Engineer: A tryptophan on one of the target's helices offers its broad ring to a binder, with leucines close by. The target is a diiron oxygenase from Enterobacterales, with this sequence: MNTNIVIPDSENVAIMLKKLSLLWKNRAAVNNRHSEYSDLEFDVLKKDFSESLLPFRLHDAWKEAPDELKNRCLSYAWGIYNLKTIYIECDIVTPACEDIIKSPPVNAPNRAELQDVMSEALLDEALHTRMSIMACNYIYDRRHIAPLNHTSFNLISWRQQLLAGCGAEWQRRLSRFAIACASETLITDYLKVMAEDFSVIPPFLAEVISRIRLCVEYAASVC

Our first baseline, the design to beat, is this 65-residue minibinder: GDDDDDDKDKELKKKVKKLMKLVKKLVKIFFDDDGDDDDSKKEAKKIEKKLRKAIIKLADFLENS

The two are predicted to dock like this:
């Protein structure tokens, strides 16, 4: 046995994580919904993302690109969209909910109810994050694409700058929550466009959108 | 509520809606623009100035109500 007890064997760590993941899958209510996505029918001929949502869709380079390259870019666009969704859930929405749970506004008339609704929103955020991870991996596996690495997101850095410029804590809290609501609304609007685009994979997209959309609409209605 | 409370509630909702419209524009700009082009940055600064003014107007409204 190596005397360096601070750094466990990577194989032993992987076995431990697999065992913990199996225990979690069997006991967590959130994970019981995961099996429904593994049954989604994959239509290899459908697109993975809506071209109408691409900011460069009118650029000559895009218009002139071969269909095979365009389709690969749409698969990456789905990956990028879901990565940004994961960042929004983790870095924007979750902190806003936690802020209200830990420190409800002083004048909130139904403090316990507000905390309960925000706690339900946190459960939905965890579900959204897992669904976005599953949506990415489903396409990566079916299209044989290496997972994307996206290390910067201008929305996150802009949020930090805006909050730093606020003069009072109530302004920071308002801005934090407003950005969370706006971000969830934007994600939902993109999903609506994709759900209405019949060239996009409908069973996978419809199932994911249905679950994400319901959770986002609930969180937005609390705003 | 009486009529005065309804009017204050409607005015508060209008100020919040204006604030949210500006926030939504900024969120969309920064969601879409990973490349940081100069025209998008200039537009975002103009909208952010409007947002900061909207926050101040909301603060004034809350202090006077």

Analyst: That tryptophan is the target's W158, and the binder meets the site with two helices. All structures and outcomes here are computed predictions, not measurements.

Engineer: Would ordering V27I give me a better predicted binder than I have now?

Analyst: No, a far worse one is predicted. The binder's V27, on helix 1, packs against the target's L155, A182 and S183. With isoleucine there is no reliable pose, which suggests too little room for an extra carbon.

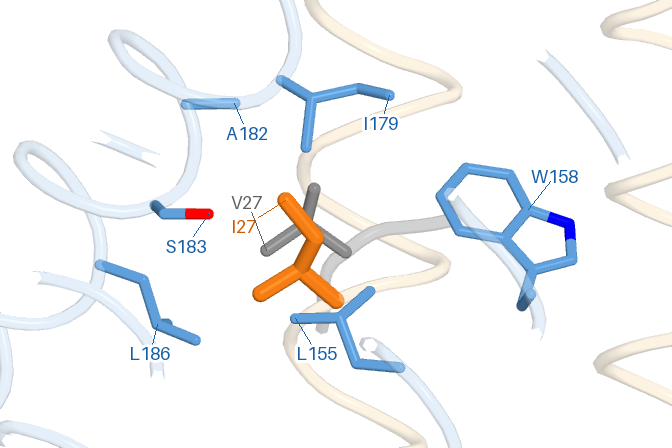
V27I near the target's L155, A182 and S183, with the old side chain gray, the new one orange and target residues blue. Only one of the repeated predictions is pictured each time, with dashes for its possible hydrogen bonds; the description keeps to bonds found in a majority of the models.

Engineer: Hypothetically, would K24M make predicted binding worse or better?

Analyst: Neither, by the prediction. On helix 1, lysine rests on the target's A182, and methionine reaches T185 too. Losing the binder loop's bonds to the target's N154 and K84 may offset that gain.

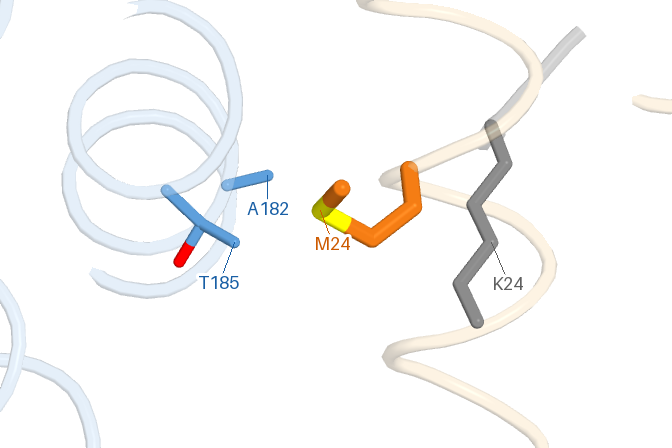
K24M beside the target's A182 and T185.

Engineer: Is E48D expected to bind less well than the baseline?

Analyst: Yes, much weaker binding is predicted. The binder's E48, on helix 2, lies against the target's L162, and aspartate leaves the docking uncertain. It keeps the charge but is a carbon shorter, so reach probably matters.

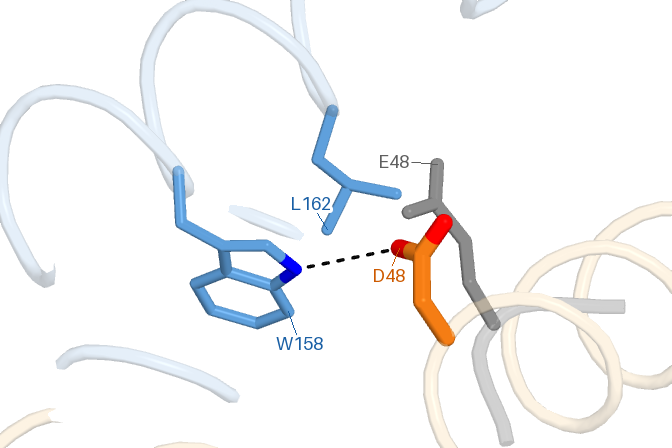
E48D with the target's W158 and L162.

Engineer: For R52Q, which way does computed binding move?

Analyst: Sharply downward, in the prediction. This helix 2 arginine only grazes the target's Q161, L162, G165 and C166, and glutamine makes no lasting contact. The binder's K28 loses its hydrogen bond to the target's Y190, and E48 leaves L162, though V27 gains I179. Arginine's light contacts hardly explain so large a drop.

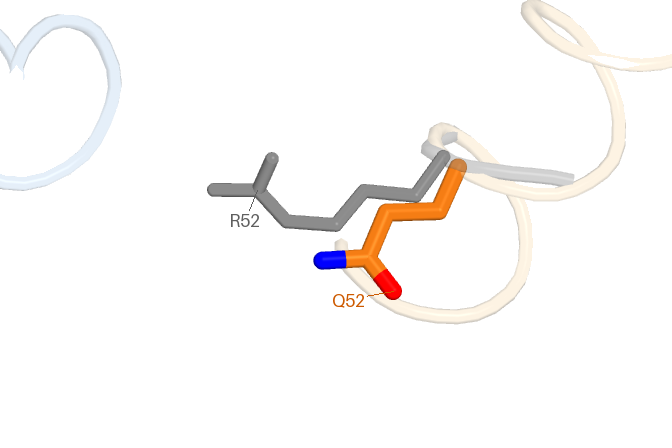
R52Q, with the old binder laid onto the new pose and no target residue close enough to draw.

Engineer: Would ordering I55T get me a better predicted binder?

Analyst: No, the prediction is far worse. The binder's I55, on helix 2, packs against the target's Q171, while the threonine design finds no dependable placement. The smaller, polar side chain probably gives up needed nonpolar surface.

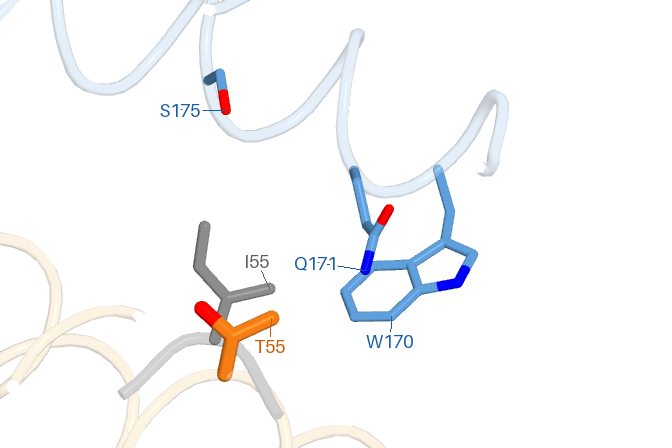
I55T near the target's W170, Q171 and S175.

Engineer: Might D34E make modelled binding worse or better?

Analyst: Neither, as modelled. In the binder's loop, aspartate forms a salt bridge with the target's K84, whereas glutamate just brushes P55. The binder's D33 also loses its backbone hydrogen bond to the target's N154. Both links appear dispensable.

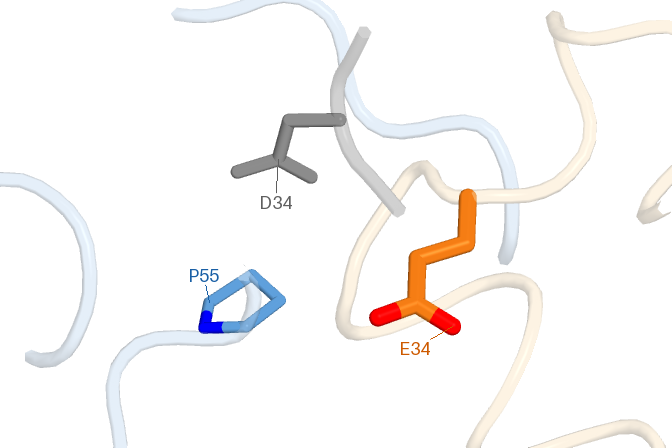
D34E near the target's P55, with the old binder laid onto the new pose.

Engineer: Is weaker binding predicted for L51P?

Analyst: Yes, it is expected to be much weaker. The binder's L51 packs on the target's L162, and with proline no clear pose emerges. Proline lacks a backbone hydrogen-bond donor, so it probably disrupts helix 2 besides removing the leucine contact.

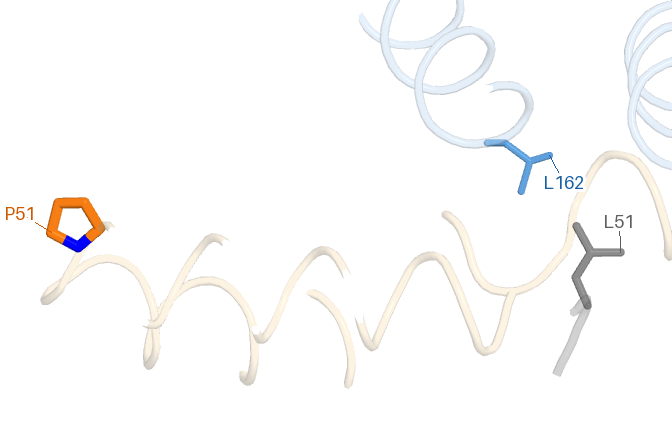
L51P laid onto the earlier pose, beside the target's L162.

Engineer: What is the direction for F31L/D32E?

Analyst: Steeply downward, as computed. On helix 1, F31 nestles among the target's Y81, K84, I88, F153, L186 and Y190. Leucine keeps the backbone hydrogen bond to K84 but packs only on L186. Binder position 32 bonds to Y190 with either acid, while other contacts shift. The emptied pocket is the likelier cause, though this pair alone cannot settle it.

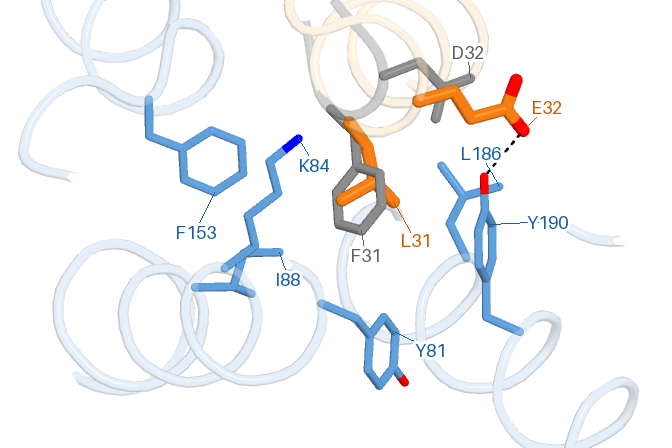
F31L/D32E among the target's Y81, K84, I88, F153, L186 and Y190.

Engineer: Is V23P/L51F expected to be a better binder to order?

Analyst: No, it is predicted to be far worse. The binder's V23, on helix 1, contacts the target's A178 and I179, and L51 contacts L162. The variant has no trustworthy pose. Proline could distort the helix, or phenylalanine could crowd the interface.

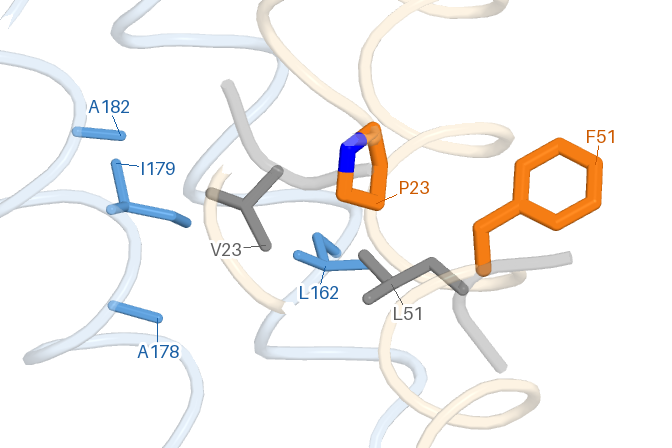
V23P/L51F laid onto the earlier pose, near the target's L162, A178 and I179.

Engineer: Hypothetically, would F30T/F31W make computed binding worse or better?

Analyst: Much worse, the prediction says. The binder's F30, on helix 1, lies against the target's N154, L155 and W158, and F31 fills the adjoining pocket. Changing both leaves the binding mode unresolved. Threonine removes a ring and tryptophan may be oversized, but their effects cannot be separated.

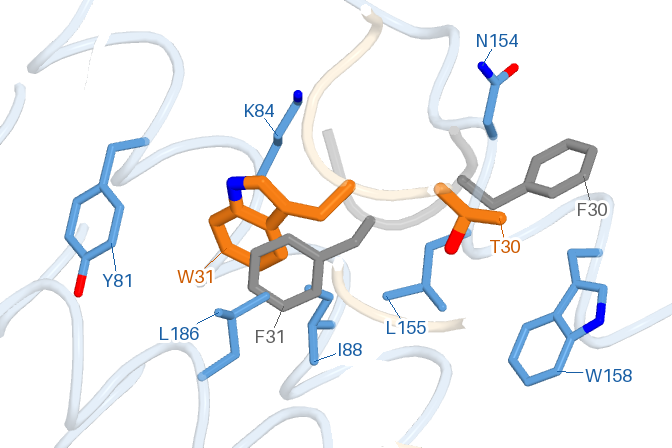
F30T/F31W near the target's Y81, K84, I88, L155 and W158.

Engineer: Is F30V alone predicted to bind less well?

Analyst: Yes, far weaker binding is expected, without a convincing pose. Valine is nonpolar but probably too small to cover the target's N154, L155 and W158 as phenylalanine does.

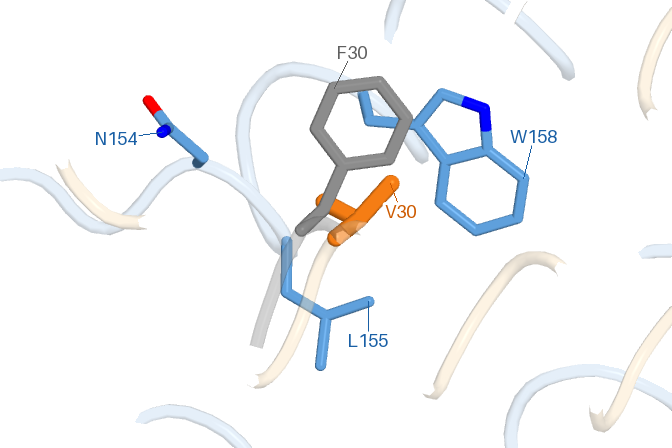
F30V beside the target's N154, L155 and W158.

Engineer: Which way does V23I/L26F take predicted binding?

Analyst: Far downward, computationally. On helix 1, V23 meets the target's A178 and I179, and L26 meets W158. With both enlarged, the binder has no settled position. Crowding is plausible, but either substitution could be responsible.

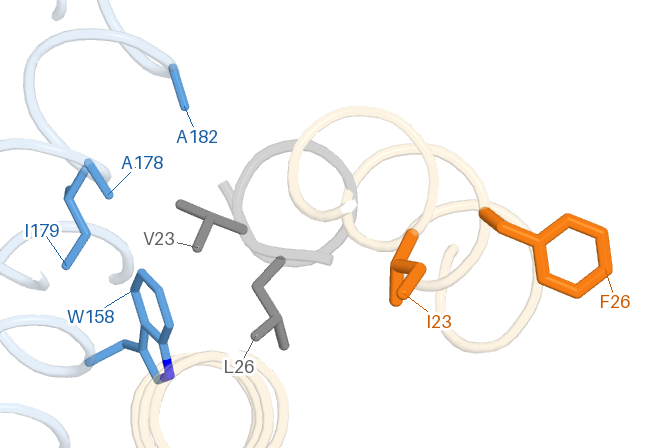
V23I/L26F laid onto the earlier pose, near the target's W158, A178 and I179.

Engineer: Would ordering D32E alone give me a better predicted binder?

Analyst: Yes, a better one is predicted, and it becomes the baseline. The binder's E32 keeps the hydrogen bond to the target's Y190, while K28 loses its own. Glutamate's extra reach or greater helix preference may help, though the contacts show no obvious gain. This also points to F31L as the liability in F31L/D32E.

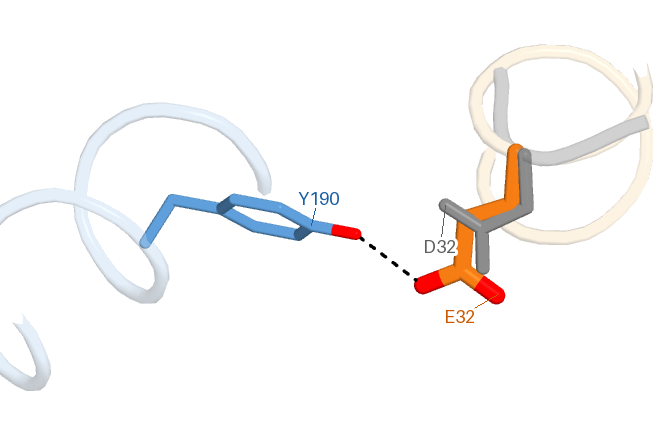
D32E beside the target's Y190.

Engineer: On that baseline, would V23A/E48D make predicted binding worse or better?

Analyst: Far worse, as modelled, with the docking in doubt. Alanine offers less to the target's A178 and I179 than valine. The binder's E48 now hydrogen-bonds to the target's W158, which aspartate may not reach. E48D was already damaging alone, so V23A's share is unknown.

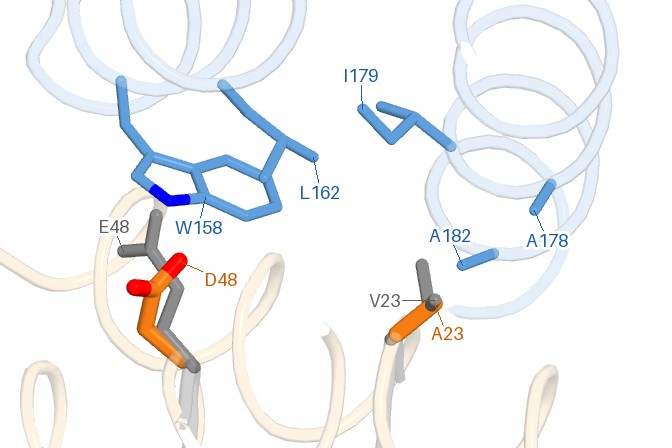
V23A/E48D laid onto the earlier pose, near the target's W158, L162, A178 and I179.

Engineer: Is weaker binding expected from K57D/A59G?

Analyst: No, better binding is predicted, and both substitutions join D32E in the baseline. On helix 2, position 57 makes no persistent target contact with either residue. A59 packs on the target's W170, but glycine only skims it, and the binder's I55 now packs there. Removing the methyl may let the ring settle against I55, although the charge reversal could also contribute.

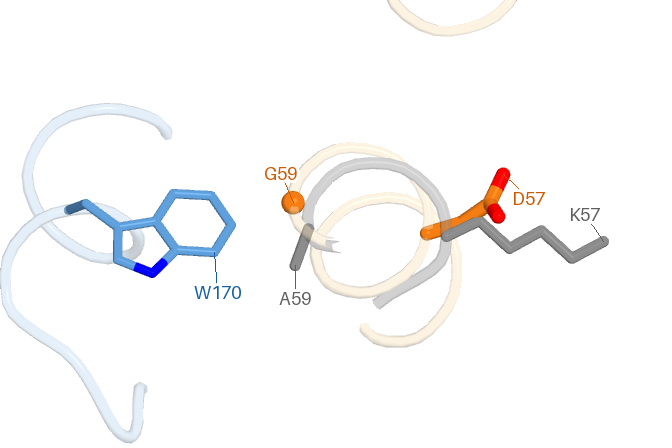
K57D/A59G near the target's W170.

Engineer: For L26E/I56P, what is the direction of change?

Analyst: Strongly downward, by prediction. The binder's L26 covers the target's W158, while I56, on helix 2, lightly touches Q171. The variant yields no credible pose. A charge against the ring or a proline in the helix could each explain that.

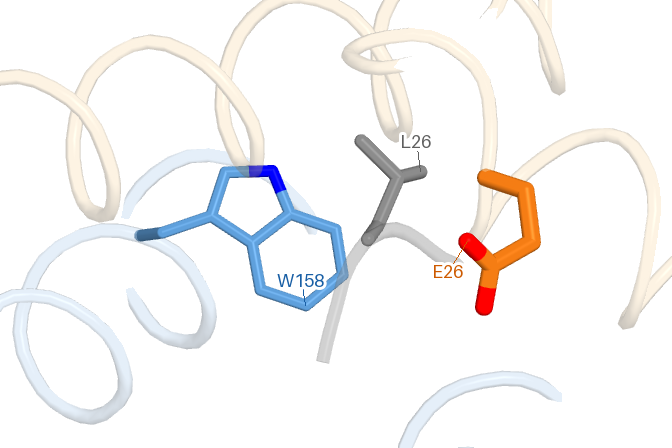
L26E laid onto the earlier pose, beside the target's W158.

Engineer: Which design comes out best overall?

Analyst: D32E/K57D/A59G, which has a confidently modelled interface and is predicted to bind far better than the start. Its sequence is: GDDDDDDKDKELKKKVKKLMKLVKKLVKIFFEDDGDDDDSKKEAKKIEKKLRKAIIDLGDFLENS

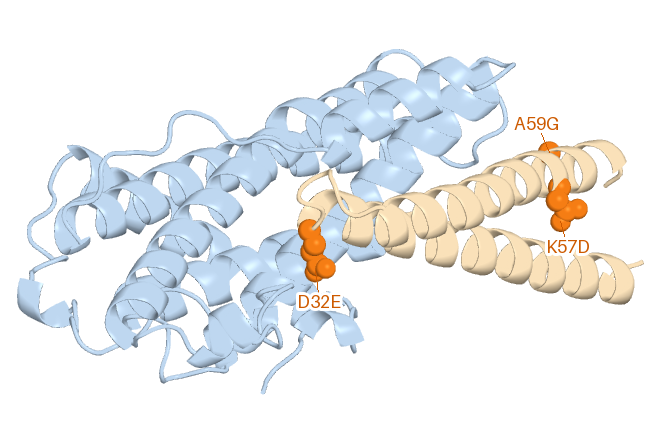
The final complex, with the target pale blue, the binder pale orange and side chains that differ from the start as orange spheres.

Engineer: So what does this target want from a binder?

Analyst: The predictions favor closely fitted nonpolar side chains on helix 1: F31 in the pocket between the target's Y81 and Y190, F30 against L155 and W158, and a compact V27 against A182 and S183. The binder's V23 and L26 extend that face, though neither is tested alone. Beside it, glutamate is preferred to aspartate at 32, bonding to the target's Y190.

On helix 2, they favor long polar side chains, with E48 reaching the target's W158 and R52 bonding to the backbone of G165. They also favor nonpolar L51 on the target's L162 and I55 on W170 and Q171, with D57 and G59 supported only as a pair.

Binder positions 24 and 34 tolerate the changes tried. The predictions argue against shrinking either phenylalanine, enlarging V27, shortening E48 or R52, making I55 polar, or putting proline into the helices.